# Shaping a minibinder against swinepox virus dUTPase

The starting design is a 92-residue minibinder that lays one of its strands alongside a strand of its target, deoxyuridine 5'-triphosphate nucleotidohydrolase (dUTPase) from swinepox virus. Every structure here is a prediction, and every verdict on binding is computed from those structures, with nothing measured.

Target sequence: MSLYVKCVKLSNNAIIPNRSMSGSAGYDLYSAYSYTVKPYNRILVRTDICLMIPDKCYGRISPRSGLSLNYNIDIGGGVIDSDYRGEIGIVFINNGCSDFNIKVGDRIAQIIFERVEYPIMEEVKCLEDTERGNSGFGSSGM

Starting binder: GRRRRRLRRLRRRFQRLAIKYLRKAVEELEEGELDIEELDKELKEEVAELVEEAPELAEYINVDASITFNEEQGIIAVMAIAEPNEDFDKDE

In the binder's second strand, G74, I76 and V78 make backbone hydrogen bonds along the target's V5, C7 and K9. Nearby side chains reach into the target's loops, as does Q73 just before the strand. The binder's first helix lies alongside, resting on target Y4 and K6.

Each step makes one or more substitutions in the reference, meaning the best design so far, and is compared with it.

## The helix, the pairing strand and its entry loop

Binder V26, in the helix, rests against target K6. What does V26I do by adding one carbon? Predicted binding is far weaker, and the binder has no reliable placement on the target. One possible reason is that there is little spare room between the helix and K6.

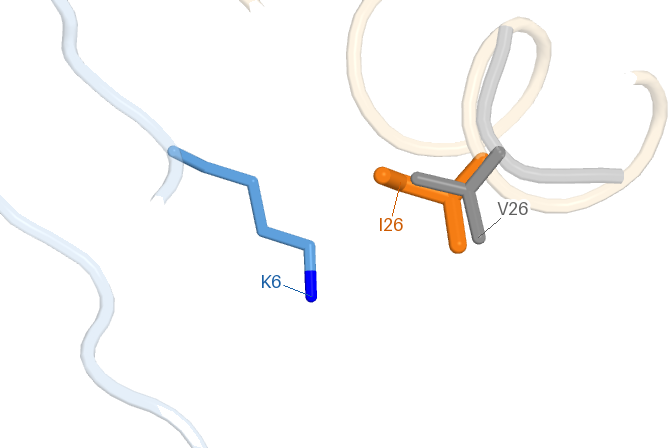
V26I is shown beside target K6, with the old side chain in gray, the new one in orange and the target's residues in blue. Each close-up shows one of several predicted models, with close polar atoms joined by dashes; the text follows the consensus of the predictions, so the two can differ.

Binder Q73, in the loop, touches target N18 and R19 and hydrogen-bonds to the R19 backbone, while its own backbone bonds to target Y27. How does Q73L fare? It is strongly disfavored by the calculation, which finds no dependable pose. Leucine is similar in size but has no amide, so the loss of the bond to R19 may matter.

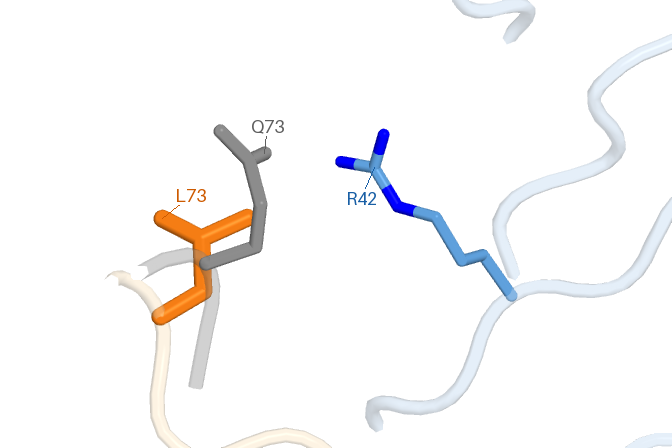
Q73L is shown with target R42, with the old binder superimposed on the new pose.

In the pairing strand, binder V78 makes backbone bonds to target C7 and K9 and leans on V8. What follows from V78L? The design is predicted to bind much worse, and its position becomes uncertain. Leucine offers the same backbone groups, so its greater length or weaker preference for strands may be responsible.

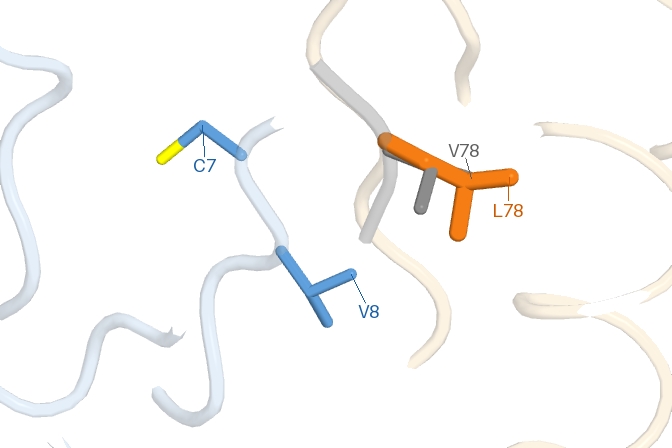
V78L appears with target C7 and V8.

Next along the strand, binder M79 lies against target K9. What is the effect of M79S? The result is far inferior by the score, with no trustworthy interface to inspect. Serine is probably too short and polar to cover the hydrocarbon stem of the lysine as methionine can.

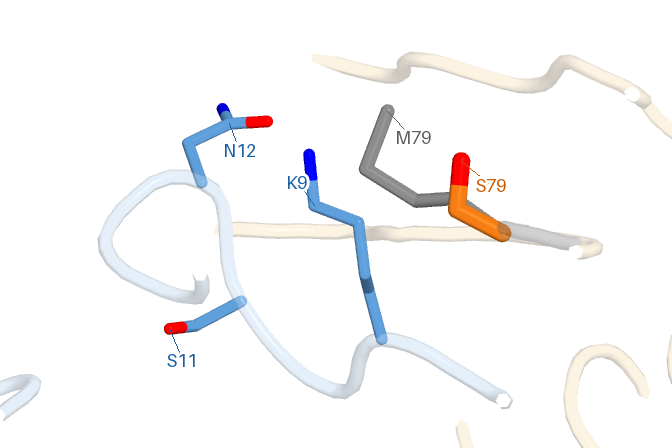
M79S is drawn with target K9, S11 and N12.

Back in the loop, how does Q73M change matters where the binder's glutamine meets target N18, R19 and Y27? Predicted binding is sharply reduced, and no clear docking emerges. Methionine has the reach and flexibility of glutamine, which suggests that these are not enough without the amide.

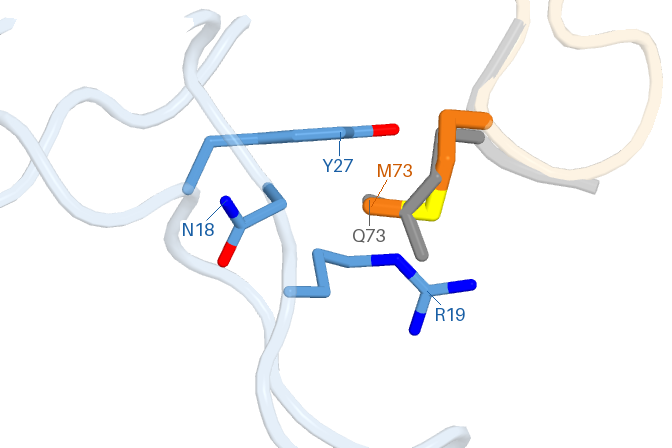
Q73M is shown with target N18, R19 and Y27.

What about Q73D, which puts an acid where the binder's glutamine bonds to target R19? This too is heavily disfavored by the calculation and leaves the pose in doubt. An acid near an arginine can look attractive, but the original bond goes to the arginine's backbone. Aspartate is shorter and its charged side chain cannot donate a hydrogen bond, so all three replacements fit a need for both length and an amide.

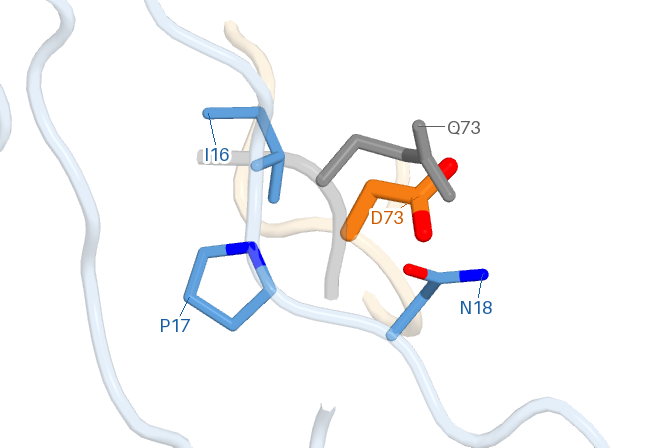
Q73D is shown with target I16, P17 and N18, with the old binder overlaid on the new pose.

Binder L29 touches target Y4 from the helix, G74 pairs with target V5, and I76 pairs with V5 and C7. What happens when L29M, G74K and I76V arrive together? Predicted binding is much weaker, and the complex cannot be modelled with confidence. Lysine might crowd a place that suits glycine, but this step cannot separate the substitutions. The starting design remains the reference.

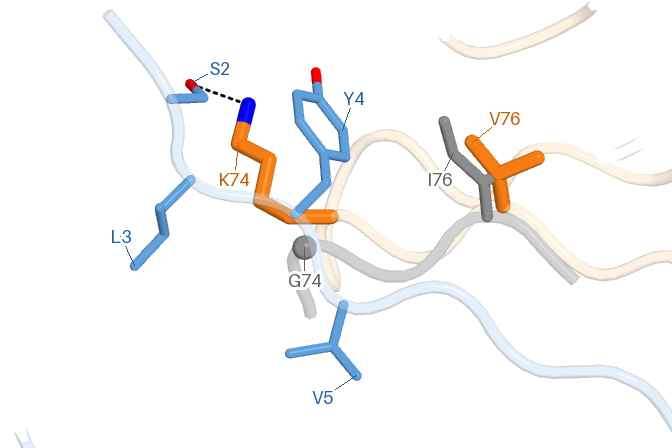
G74K and I76V are drawn with target S2, L3, Y4 and V5.

## The flanks of the pairing strand

Binder D64, in the first strand, only grazes target N12. How does D64N compare? Predicted binding is improved, and this design becomes the reference. N64 now hydrogen-bonds to N12. Asparagine keeps the shape of aspartate while dropping the charge and adding a donor, which probably makes it a better partner for the target's amide.

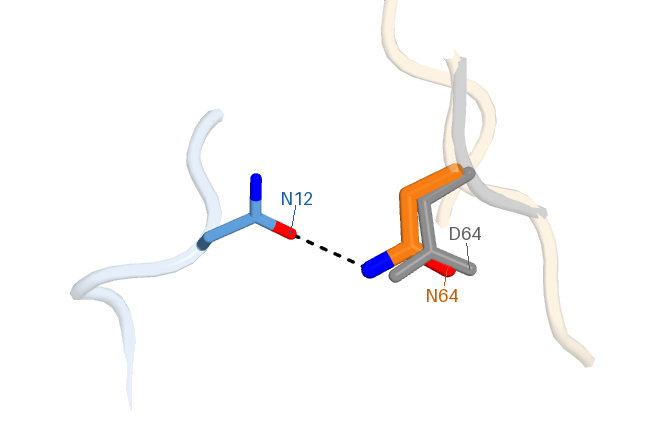
D64N is shown beside target N12.

In the helix, what comes of V26A, which trims the binder valine lying against target K6? The design is predicted to bind better, so A26 joins N64 in the reference. The alanine contacts target Y4 in this model. Together with the isoleucine result, this suggests that a small side chain lets the helix settle more comfortably.

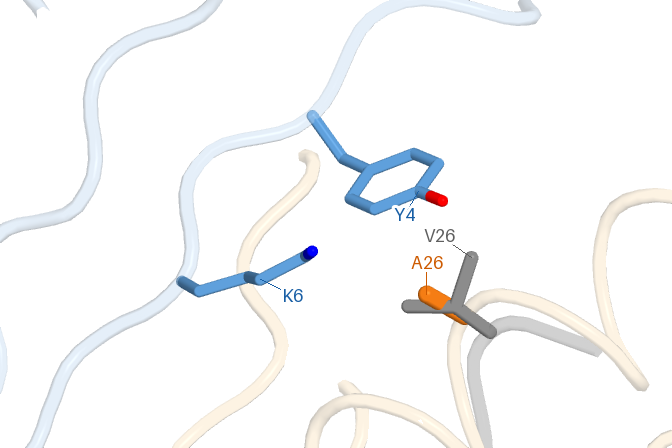
V26A appears with target Y4 and K6.

## Along the strands

Binder A77 touches target I16, V78 pairs with C7 and K9 while contacting V8, and M79 covers K9. How does the design respond to A77S, V78M and M79S together? It is far inferior by the score and has no credible pose. M79S was very costly alone and could be enough to explain this, so the effects of the other two remain unknown.

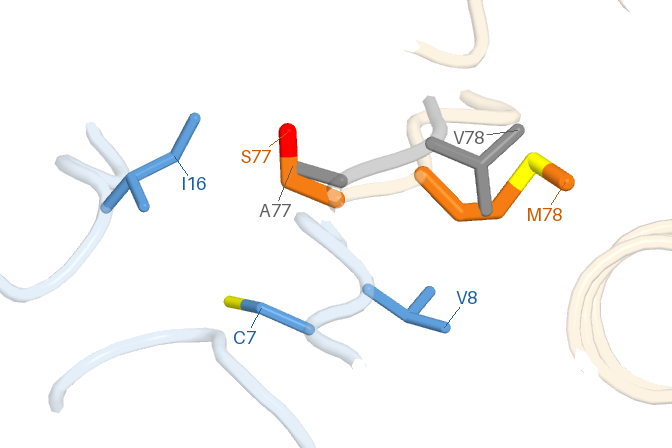
V78M and A77S are shown with target C7, V8 and I16.

Binder N64 bonds to target N12, Q73 bonds to R19 and Y27, and M79 rests on K9. What if N64D, Q73D and M79R put charges at all three positions? Predicted binding is greatly reduced, with the binder's placement unresolved. The step reverses a favorable substitution and repeats an unfavorable one. Arginine beside target K9 might add repulsion, though its share is not isolated.

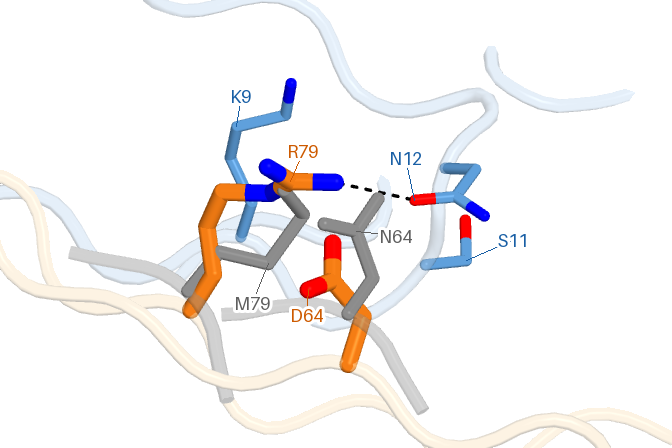
M79R and N64D are drawn with target K9, S11 and N12.

With binder A26 against target Y4, N64 bonded to N12 and G74 paired with V5, what do the larger side chains of A26M, N64E and G74L bring? The combination is strongly disfavored by the calculation, and no contacts can be read with confidence. Crowding at 26 or 74 is plausible, as is loss of the donor at 64, but none can be singled out.

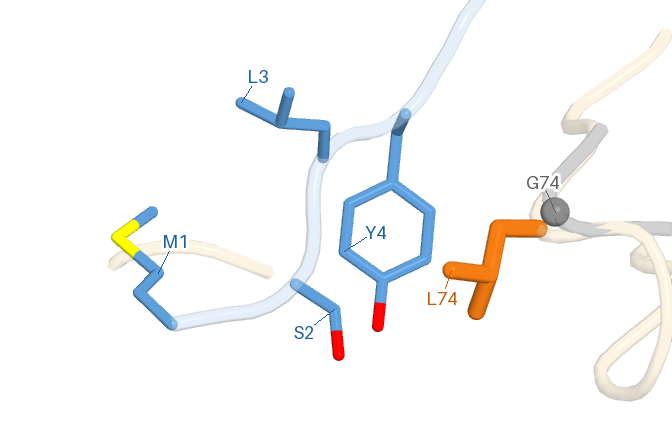
G74L is shown with target M1, S2, L3 and Y4.

## The helix face and the target's L10 to N12 loop

In the helix, binder I19 only brushes target V8 and M52, and L22 touches K6, while in the strand I81 meets L10 and S11. Where do I19F, L22I and I81V lead? Predicted binding is slightly stronger, and all three are carried into the reference.

F19 now lies against target V8 and C50, I22 reaches V8 as well as K6, and V81 keeps L10 and S11. Elsewhere, binder Q15 gains contact with target L10, binder I76 meets K6, and binder E83 bonds to the N12 backbone, while binder V78 loses its packing against V8. The aromatic ring may cover a hydrophobic patch that isoleucine hardly reached, but the small gain belongs to the three together.

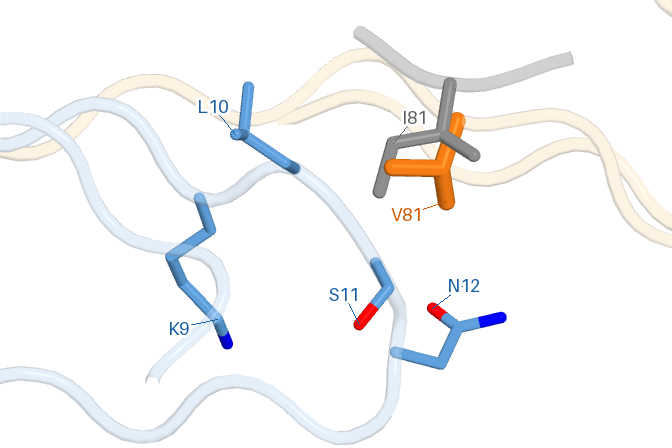
I81V appears with target K9, L10, S11 and N12.

In this reference, binder A26 sits against target K6. What does A26V do now that its neighbors have changed? The design is predicted to bind worse, so alanine stays. Valine still touches K6, but binder I22 loses contact with target V8. The extra bulk may hold the helix slightly away, in keeping with the earlier results at this position.

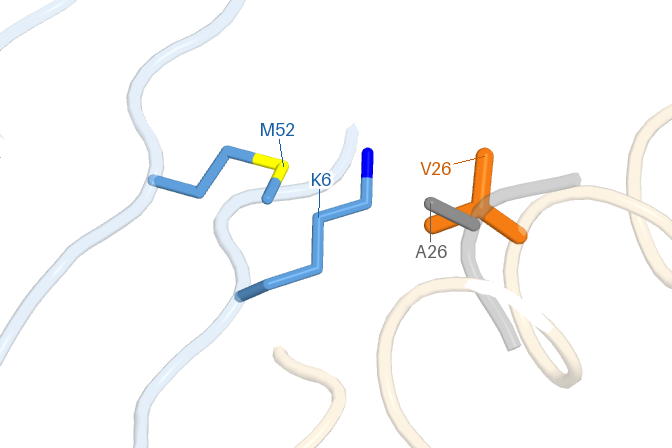
A26V is shown with target K6 and M52.

One helical turn further on, binder L29 leans on target Y4. How does L29M behave alone? Predicted binding is essentially unchanged, and the reference keeps leucine. Methionine also contacts Y4, so either hydrophobic side chain seems to suit the ring. This points toward G74K or I76V as the trouble in the earlier combination, although the reference was different then.

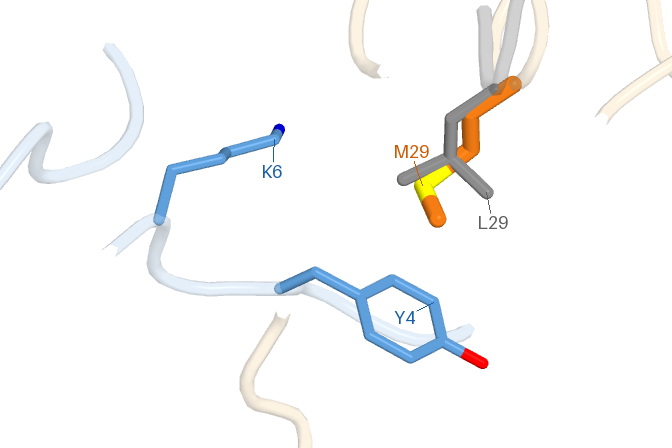
L29M is drawn with target Y4 and K6.

Binder V81 nestles against target L10 and S11. What results from V81Q? Predicted binding is far weaker, and the model offers no convincing arrangement of the two chains. Isoleucine and valine both fit here, suggesting that the site prefers a hydrophobic, beta-branched residue to a longer polar one.

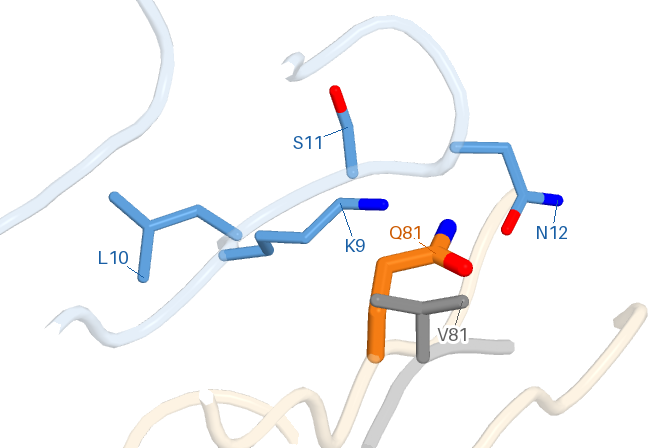
V81Q is shown with target K9, L10, S11 and N12.

Further along the strand, binder E83 touches target N12 and hydrogen-bonds to both its backbone and its side chain. What does E83T do? The two designs are about level by the score, and the reference keeps glutamate. Threonine scarcely reaches N12, while binder I75 gains a contact with target P17. Either the glutamate's bonds add little or the new contact offsets their loss, and the contacts alone cannot say which.

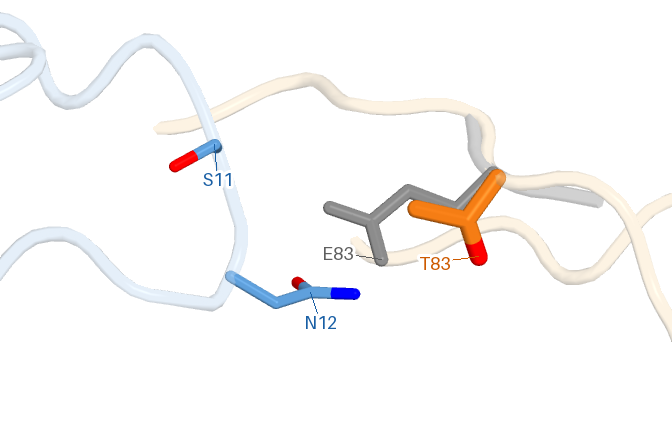
E83T appears with target S11 and N12.

## The whole interface

The best design overall carries I19F, L22I, V26A, D64N and I81V. It is predicted to bind far better than the starting design, although its modelled interface is only moderately confident.

Final binder: GRRRRRLRRLRRRFQRLAFKYIRKAAEELEEGELDIEELDKELKEEVAELVEEAPELAEYINVNASITFNEEQGIIAVMAVAEPNEDFDKDE

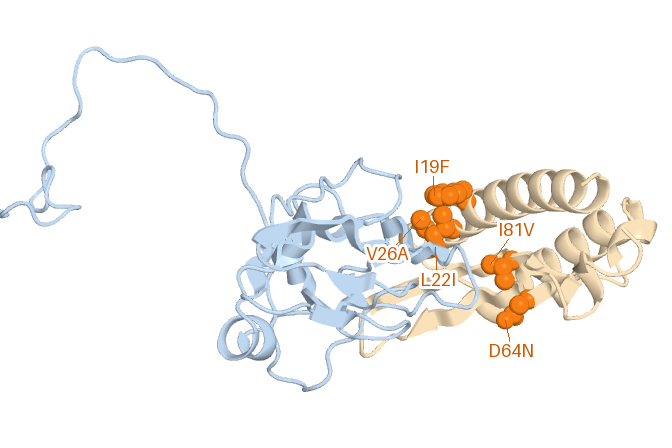
The final complex is shown with the target in pale blue, the binder in pale orange and the side chains that differ from the start as orange spheres.

The predictions favor a binder that pairs its backbone with target V5, C7 and K9 through positions 74, 76 and 78, while I75 and A77 cover target I16. Along this strand they prefer valine to leucine at 78, methionine to serine at 79 beside target K9, and a branched hydrophobic residue at 81 beside L10. Glycine is the cautious choice at 74, though it was replaced only in combinations.

Against the target's loops, the calculations favor neutral amides: binder Q73 for the backbone of R19, and binder N64 for N12. Position 83 accepts threonine about as well as glutamate, so a modelled hydrogen bond is not always a necessary one.

On the helix, the predictions favor a small alanine at 26 near target Y4 and K6, with leucine or methionine at 29. Binder F19 and I22 give hydrophobic cover to target V8, though they are supported only as part of a group. The substitutions to avoid, as far as these predictions go, are those that add bulk at 26 or 78, put polar side chains at 79 or 81, or remove the amide at 64 or 73.